# Antibody Fv variants against a MoaD/ThiS family protein

The target was a MoaD/ThiS family protein from Thermoprotei: MLSSTARRKSLIEILVLPDRVKHKINTDKIKVKELVERIKGDLESLAILVNGKLVEDPDSTIEKRDKVVVIRQATGGI

Starting Fv, numbered sequentially along each chain: VH: EVQLQESGPSLVKPSQTLSLTCSVTGDSLEYVYDNWIRKFPGNKLEYMGYINYRGSIYYNPSLESRISITRDTSKNQYYLQLNSVTTEDTATYFCARADVIDGNRYWGQGTTLTVSS VL: QAVVTQESALTTSPGETVTLTCRSSTGAVTAGHFPNWVQEKPDHLFTGLIGGMLERVPGVPARFSGSLIGDKAALTITGAQTEDEAIYFCALSYDSDLVFGGGTKLTVL

A model of the two together, with the target as the first chain:
Amino acid sequence: MLSSTARRKSLIEILVLPDRVKHKINTDKIKVKELVERIKGDLESLAILVNGKLVEDPDSTIEKRDKVVVIRQATGGI
Amino acid sequence: EVQLQESGPSLVKPSQTLSLTCSVTGDSLEYVYDNWIRKFPGNKLEYMGYINYRGSIYYNPSLESRISITRDTSKNQYYLQLNSVTTEDTATYFCARADVIDGNRYWGQGTTLTVSS
Amino acid sequence: QAVVTQESALTTSPGETVTLTCRSSTGAVTAGHFPNWVQEKPDHLFTGLIGGMLERVPGVPARFSGSLIGDKAALTITGAQTEDEAIYFCALSYDSDLVFGGGTKLTVL
């Protein structure tokens, strides 16, 4: 009966590469542009993968349980 | 194995347009940055610009009036055009690809262009 | 235009640790300059070593590392090997404008 009350609120988890930094956003949904603001990024300098697929539309919605990977980019990818 | 190969003329006259092709083999064309870099006599490198997977283009401001970078994703090729060349454009031209997903970087072996009357 | 300055030449021996530096004419080099490093071997064989987030490019030996030291970017080779004899270029980004240094010729004797 002392089971932990399992984490109830679903989180959107974001892995940022190449640093391998993880972020968690406590929400059911977030738009790509809002995600970018939360991680203090710039959409032009990021590649955003949702469930393995690149997402370019800043108005696209990311939902809980989506696997989100954000890849930071330098000039020319160099 | 990914390979990049530059091709184009080795000699161009002043005032002409230089056109180079970078042909890429051994990968699938997805999320990349495709770059042009040149190396002058005397071993100085100059970054010329890129075109990326979004179709976004960056040009070195010193070349902006003369440079064009384009691509053909169906052929896995990208191109450099440099207008109104002078002897100062004599250099070895390299194409270079950066894979956004894997972090891999690839360089061609370069092609030498001489601008001479 | 900003000038990126590197040592013109350095000499080291197998097994030694050597550090190459990269300086900006505009002031201290920061993470916002995205310092990156490439290696050139004969004949025009370029290999990316350290990307602009100071990450080692996949496949590059672990003896290569990039860092910021003082006001400069640095490439450190921990335990240099004879095959590391090459020219090493750094590049710094200034508002998306990528500027190469003059290169450092590393000799391993």
């Amino acid at each position: 009966m002392l089971s932990s009350t399992a984490r109830r609120k679903s989180l959107i988890e974001i892995l940022v590469l190449p640093d391998r930094v993880k972020h968690k956003i406590n929400t059911d949904k977030i738009k790509v542009k809002e995600l970018v603001e939360r991680i203090k990024g710039d959409l032009e300098s990021l590649a955003i993968l949702v469930n393995g697929k690149l997402v370019e539309d800043p108005d696209s919605t990311i939902e809980k349980r989506d696997k989100v990977v954000v890849i930071r980019q330098a000039t020319g990818g160099i | 194995e990914v390979q990049l190969q530059e091709s184009g003329p080795s000699l161009v006259k002043p005032s002409q347009t230089l056109s180079l092709t970078c042909s890429v083999t051994g990968d699938s064309l997805e999320y990349v940055y495709d770059n042009w870099i040149r190396k002058f006599p005397g071993n100085k490198l100059e970054y010329m610009g890129y075109i990326n997977y979004r179709g976004s283009i960056y040009y070195n401001p010193s070349l902006e009036s003369r440079i064009s970078i384009t691509r053909d994703t169906s052929k896995n090729q990208y191109y450099l055009q440099l207008n109104s060349v002078t002897t100062e454009d004599t250099a070895t031209y390299f194409c270079a690809r950066a894979d956004v997903i894997d972090g891999n970087r690839y360089w061609g072996q370069g092609t030498t262009l001489t601008v001479s009357s | 235009q900003a000038v990126v300055t590197q040592e013109s030449a350095l000499t080291t021996s197998p097994g030694e640790t050597v550090t190459l530096t990269c300086r900006s004419s505009t002031g201290a080099v920061t993470a916002g300059h995205f310092p990156n490093w490439v290696q050139e071997k004969p004949d025009h064989l370029f290999t990316g070593l350290i990307g602009g987030m100071l990450e080692r490019v996949p496949g590059v030996p672990a003896r290569f590392s990039g860092s910021l030291i003082g006001d400069k970017a640095a490439l450190t080779i921990t335990g240099a090997q004879t095959e590391d004899e090459a020219i090493y270029f750094c590049a710094l980004s200034y508002d998306s404008d990528l500027v190469f240094g003059g290169g450092t010729k590393l000799t391993v004797l």

All structures were modeled, so every effect on binding is a prediction rather than a measurement.

## Heavy-chain I101K and light-chain G51Q

Heavy-chain I101 in CDR-H3 grazed target L49 and I71, and light-chain framework G51 lay just within reach of target I78. The variant came out behind the starting design in the prediction and could not be placed reliably. A charge beside hydrophobic strand residues, or added bulk near target I78, may have been responsible.

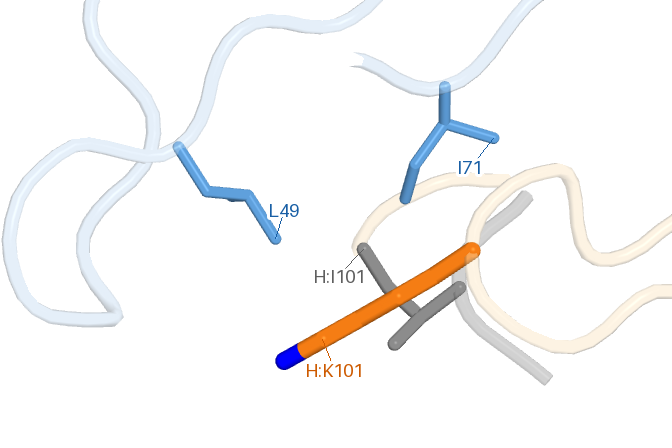
Heavy-chain I101K overlaid on the earlier pose near target L49 and I71, with the old side chain gray, the new one orange and target residues blue. Here and below, any dashes link polar atoms that lie close in one sampled model; only those that persist from model to model count as bonds in the text.

## Heavy-chain N35Y/Y53N

Heavy-chain N35 in CDR-H1 hydrogen-bonded to the backbone of target G76, while heavy-chain Y53 in CDR-H2 rested against target L54. The pair was predicted to be damaging, and no dependable complex emerged. Tyrosine may have crowded the target's C-terminal tail, and asparagine offered less nonpolar surface to the leucine.

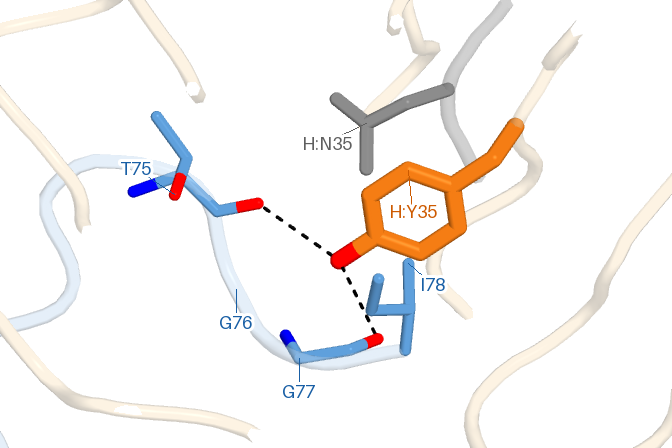
Heavy-chain N35Y beside target T75, G76, G77 and I78.

## Heavy-chain Y53V and light-chain G52V

Heavy-chain Y53 contacted target L54, and light-chain G52 in CDR-L2 shared a backbone-to-backbone hydrogen bond with target I78. With valine at both sites, the variant fell far behind the starting design in the prediction. Its binding mode was uncertain, but a branched residue could have disturbed a backbone approach that glycine allowed.

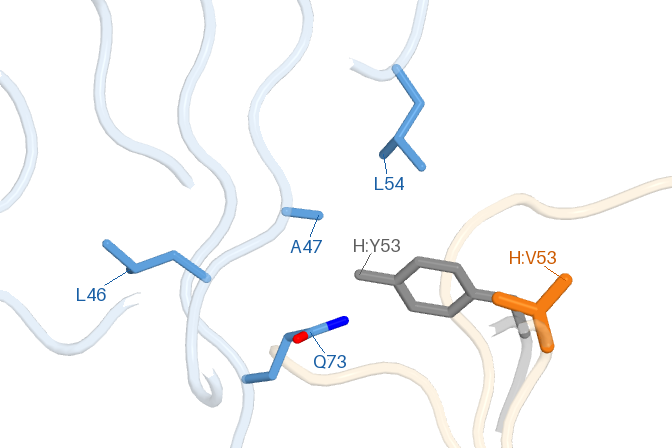
Heavy-chain Y53V overlaid on the earlier pose, with target L46, A47, L54 and Q73.

## Heavy-chain D34W/G103Q and light-chain G32R

Heavy-chain D34 in CDR-H1, heavy-chain G103 in CDR-H3 and light-chain G32 in CDR-L1 all lacked persistent target contacts. Together, the replacements were predicted to be advantageous, and this variant became the current lead.

Light-chain R32 reached target P18, D19 and R72, forming a salt bridge with D19 despite the nearby positive charge of R72. Neither new heavy-chain residue engaged the target steadily, and hydrogen bonding to target T75 passed from light-chain S93 to the light-chain D95 backbone. The arginine's reach was a plausible benefit, although it was not tested alone.

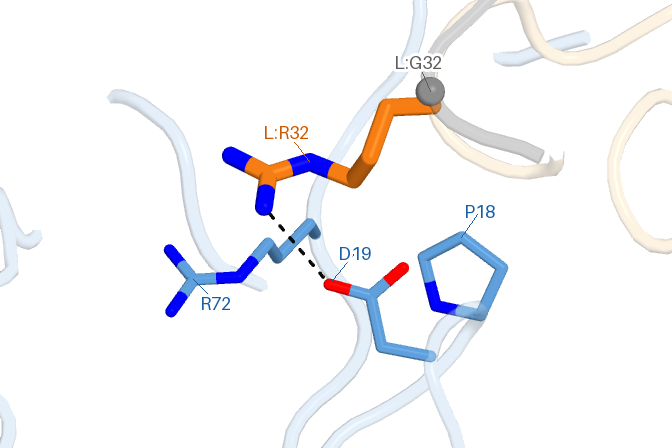
Light-chain G32R near target P18, D19 and R72, with the previous binder overlaid on the new pose.

## Heavy-chain R54N and light-chain R32N

Heavy-chain R54 in CDR-H2 brushed target L43, E44, L46 and E56, while light-chain R32 paired with target D19. Exchanging both for asparagine was predicted to be severely damaging and left the complex poorly defined. The loss of long, positive side chains near acidic target residues was a possible cause.

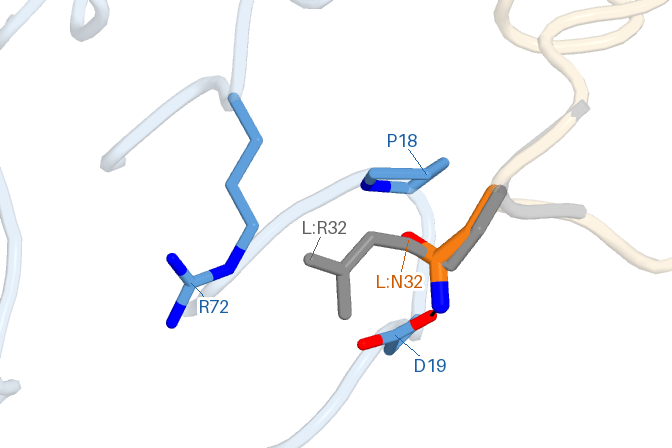
Light-chain R32N with target P18, D19 and R72.

## Heavy-chain Y33H/R54L

Heavy-chain Y33 in CDR-H1 hydrogen-bonded to target Q73 and lay against target G76 and G77; heavy-chain R54 made only glancing contacts. This variant came out far behind the current lead in the prediction, with no reliable placement. Histidine may have lacked tyrosine's reach, and leucine could not complement target E44 or E56.

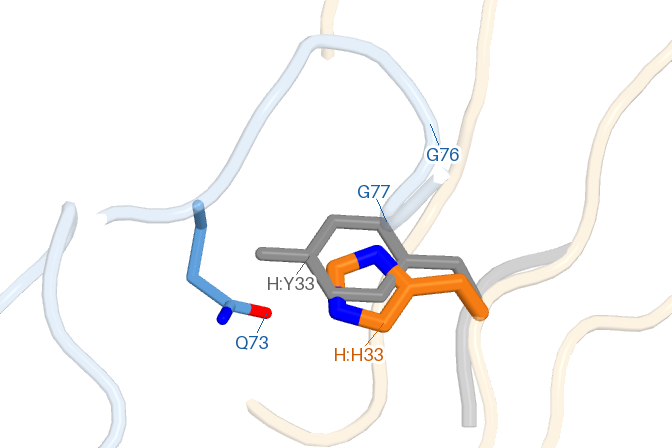
Heavy-chain Y33H overlaid on the earlier pose beside target Q73, G76 and G77.

## Light-chain F34H/D97P

Light-chain F34 in CDR-L1 sat against target P18, R72 and A74, and light-chain D97 in CDR-L3 skimmed target T75. The prediction put this variant ahead, making it the current lead.

Histidine kept the ring's contacts and added a hydrogen bond to the target R72 backbone, whereas proline made no lasting contact. Heavy-chain Y58 now met target G76, which heavy-chain Y33 and N35 released, and heavy-chain I101 settled against target L49 and I71. A polar ring appeared to suit the site, though proline may also have shaped its own loop favorably.

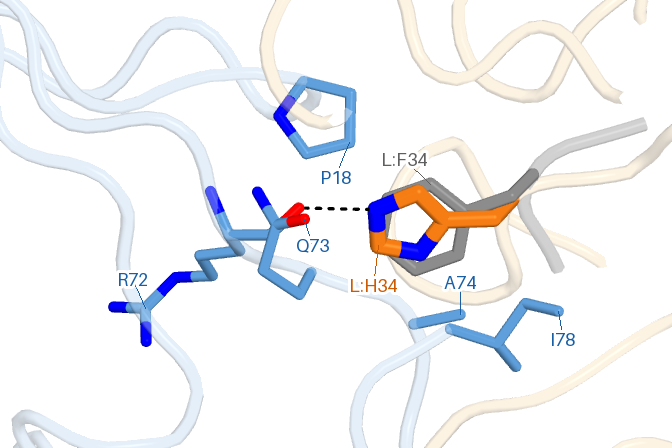
Light-chain F34H among target P18, R72, Q73, A74 and I78.

## Heavy-chain Y58D and light-chain Y94S

Heavy-chain Y58 in CDR-H2 leaned on target G76, while light-chain Y94 in CDR-L3 had no stable partner on the target. The replacements were predicted to be strongly damaging. Neither new residue held a contact, and the binder shifted, separating heavy-chain I101 from target I71 and breaking a hydrogen bond between heavy-chain Q103 and target Q73. New bonds to the backbone of the target's tail apparently did not compensate.

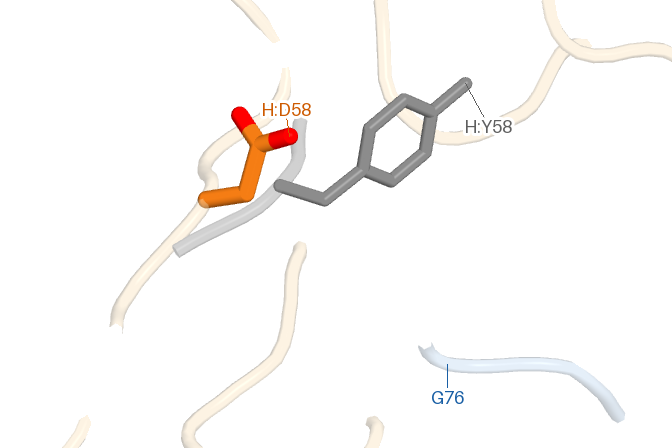
Heavy-chain Y58D with target G76.

## Heavy-chain Y58F and light-chain R32Y

In the current lead, heavy-chain Y58 touched target G76, and light-chain R32 lay along target D19 and R72. The variant finished far behind in the prediction. Phenylalanine contacted target T75, but the light-chain tyrosine found no steady partner, and heavy-chain Q103 lost its bond to target Q73. As with light-chain R32N, this suggested a preference for arginine near target D19, without isolating it.

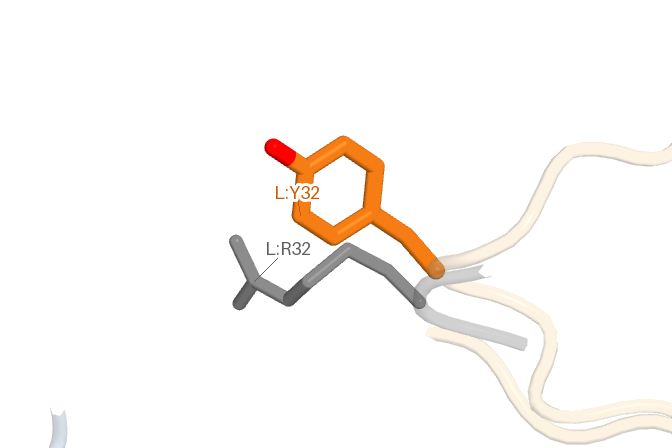
Light-chain R32Y, with the previous binder overlaid on the new pose and no target residue close enough to draw.

## Heavy-chain Y58L and light-chain S93M

These replacements removed the heavy-chain Y58 ring from target G76 and enlarged light-chain S93, a CDR-L3 residue in faint contact with target A74 and T75. They were predicted to be damaging. Leucine met target T75, and methionine covered target A74 and T75, but contacts of heavy-chain I101 with target I71 and light-chain R32 with target D19 disappeared, as did the heavy-chain Q103 hydrogen bond. Closer packing on the tail may have come at the expense of the surrounding interface.

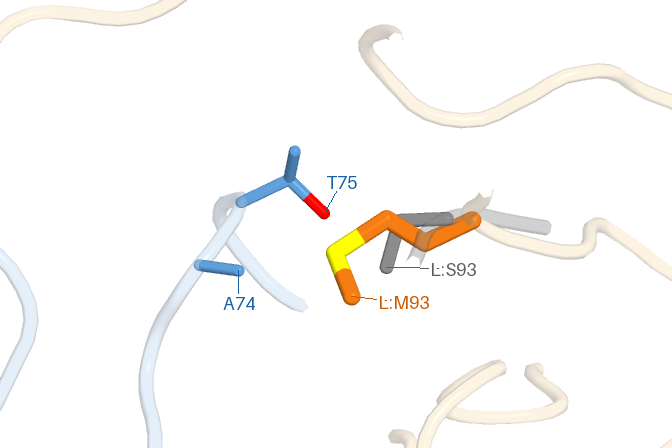
Light-chain S93M beside target A74 and T75.

## Heavy-chain Q103Y and light-chain H34V

Heavy-chain Q103 contacted target I71 and hydrogen-bonded to target Q73, while light-chain H34 bonded to the target R72 backbone. Replacing both left the variant far behind in the prediction. Tyrosine made no persistent contact, and valine touched target R72, Q73 and A74 without the hydrogen bond. The binder moved, and heavy-chain I101 left target L49 and I71, suggesting that one or both polar residues had helped set its orientation.

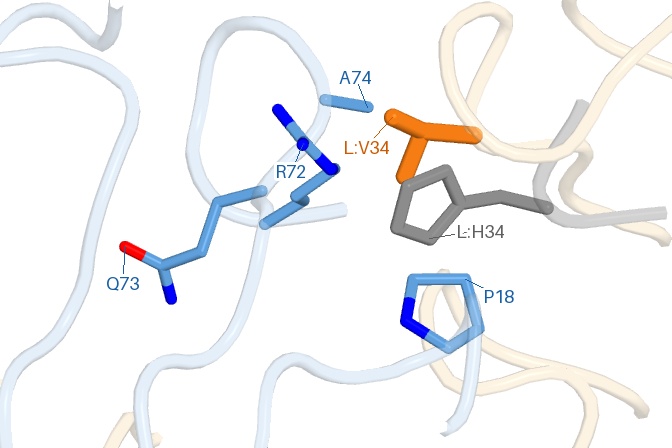
Light-chain H34V with target P18, R72, Q73 and A74.

## Heavy-chain Y58L and light-chain L98R

Heavy-chain Y58 bordered target G76, whereas light-chain L98 in CDR-L3 had no regular target contact. This combination came out behind the current lead in the prediction. The new leucine retained the contact with target G76, and arginine bonded to that glycine backbone to backbone. However, heavy-chain Q103 lost its bond to target Q73 and light-chain H34 its packing against target R72, which may have outweighed the gain.

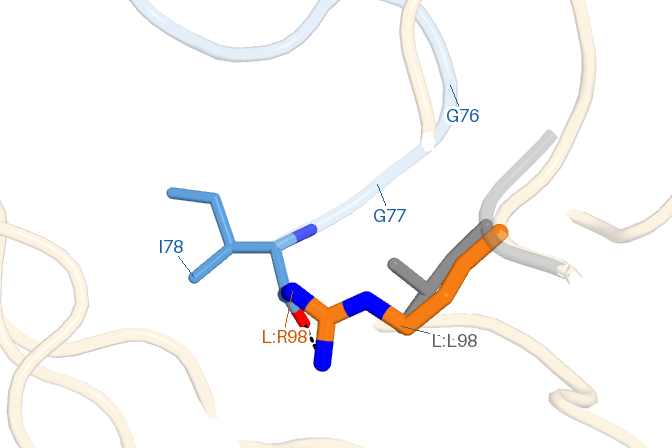
Light-chain L98R near target G76, G77 and I78, with the previous binder overlaid on the new pose.

## Heavy-chain Y33Q/Y50R

Heavy-chain Y33 now hydrogen-bonded to the target E44 backbone and rested on target Q73; heavy-chain Y50 in CDR-H2 lightly touched target G76 and G77. The pair was predicted to be highly damaging. Glutamine contacted target G76 and arginine bonded to the target T75 backbone, while heavy-chain I101 lost target I71 and heavy-chain Q103 its hydrogen bond. Flexible polar side chains may have been poor substitutes for the shape of the rings.

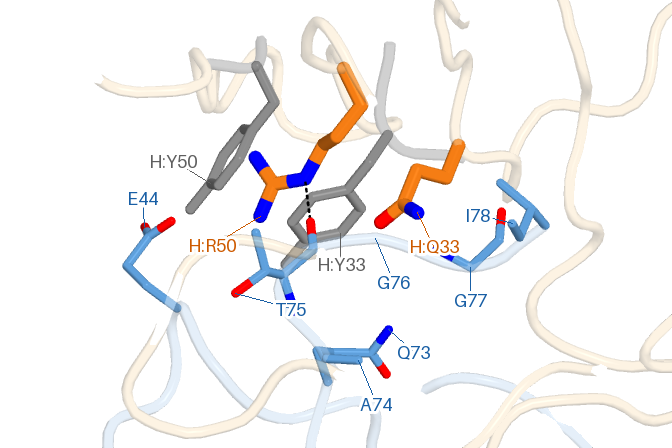
Heavy-chain Y33Q/Y50R with target E44 and Q73 through I78.

## Heavy-chain Y50L and light-chain D95Y

Heavy-chain Y50 grazed target G76 and G77, and light-chain D95 in CDR-L3 no longer held a target contact. The prediction placed the variant far behind, without a trustworthy binding mode. The sparse original contacts did not explain so large an effect.

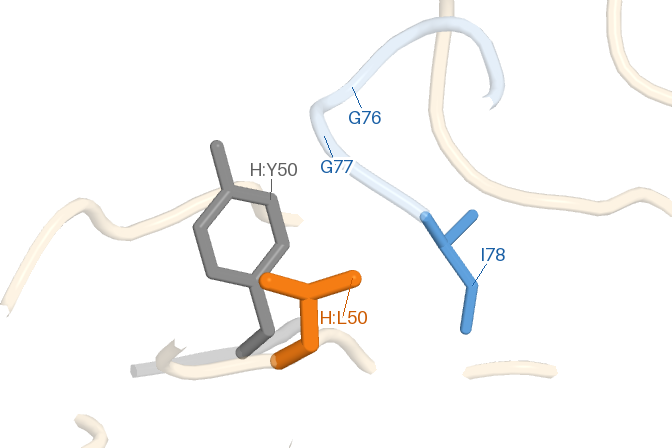
Heavy-chain Y50L overlaid on the earlier pose near target G76, G77 and I78.

## Light-chain Y94Q/L98T

Neither Y94 nor L98 of the light-chain CDR-L3 engaged the target consistently. Their replacement was predicted to be advantageous, and the variant became the current lead. The glutamine's backbone hydrogen-bonded to target T75, while threonine bonded to the target G76 backbone and touched target I78. A small hydroxyl-bearing residue plausibly suited the exposed backbone of this glycine-rich tail, although the two contributions were not separated.

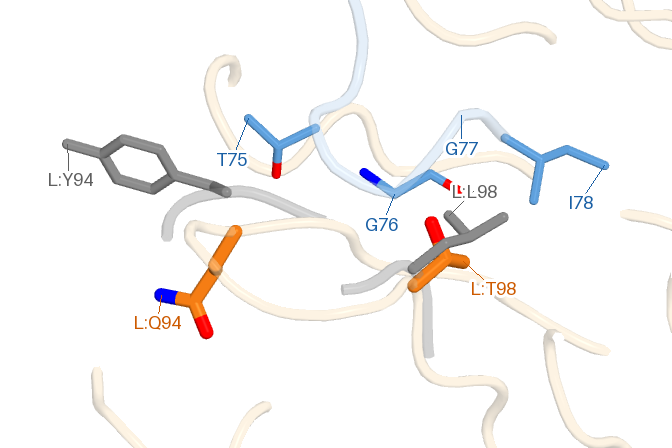
Light-chain Y94Q/L98T beside target T75, G76, G77 and I78.

## Heavy-chain W34D/R105V

Heavy-chain W34, here returned to its starting aspartate, had no steady contact. Heavy-chain R105 in CDR-H3 lay against target I78 and hydrogen-bonded to its backbone. The variant came out ahead in the prediction and became the current lead.

Aspartate made no lasting contact, and valine kept the packing without the hydrogen bond. Heavy-chain I37 and light-chain N36 also closed against target I78, whose backbone gained a bond from light-chain T98. The smaller hydrophobic residue may have let the terminal isoleucine sit more snugly, though the reversion could also have contributed.

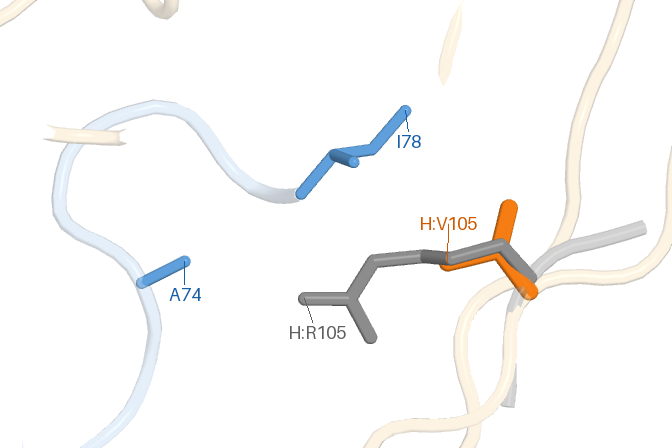
Heavy-chain R105V with target A74 and I78.

## Final design and predicted preferences

The last variant was the best overall, far ahead of the start in the prediction. It carried heavy-chain G103Q/R105V and light-chain G32R/F34H/Y94Q/D97P/L98T, and its interface was modeled with confidence.

Final Fv: VH: EVQLQESGPSLVKPSQTLSLTCSVTGDSLEYVYDNWIRKFPGNKLEYMGYINYRGSIYYNPSLESRISITRDTSKNQYYLQLNSVTTEDTATYFCARADVIDQNVYWGQGTTLTVSS VL: QAVVTQESALTTSPGETVTLTCRSSTGAVTARHHPNWVQEKPDHLFTGLIGGMLERVPGVPARFSGSLIGDKAALTITGAQTEDEAIYFCALSQDSPTVFGGGTKLTVL

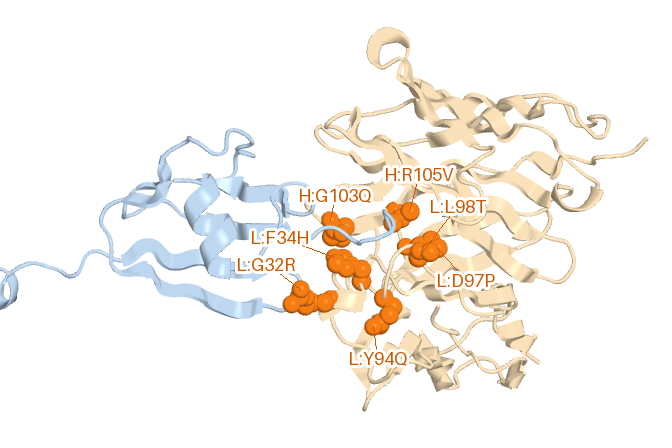
The final complex, with the target pale blue, the binder pale orange and side chains differing from the start as orange spheres.

The predictions favored enclosing the target's T75–I78 tail with both chains. Compact hydrophobic residues, heavy-chain I37 and V105, met target I78, while hydroxyl-bearing heavy-chain Y47 and light-chain S93, S96 and T98 hydrogen-bonded to the tail's backbone. Tyrosines at heavy-chain 33 and 50 lined its glycines.

Beyond the tail, the favored design placed hydrophobic heavy-chain I101 on target L49 and I71, aromatic heavy-chain Y31 and Y53 on target L54, and the heavy-chain Q103 amide at target Q73. Light-chain H34 supplied a polar ring for the target R72 backbone. Arginines at light-chain 32 and heavy-chain 54 reached, respectively, target D19 and the backbone of target L43 and L46.

The predictions disfavored variants that removed these arginines, replaced heavy-chain Y33, Y50, Y53 or Y58, or enlarged heavy-chain N35 or light-chain G51 or G52. They also disfavored gaining tail contacts while losing the CDR-H3 hold on target I71 or Q73. Because replacements were always made together, these preferences remained inferences about individual positions.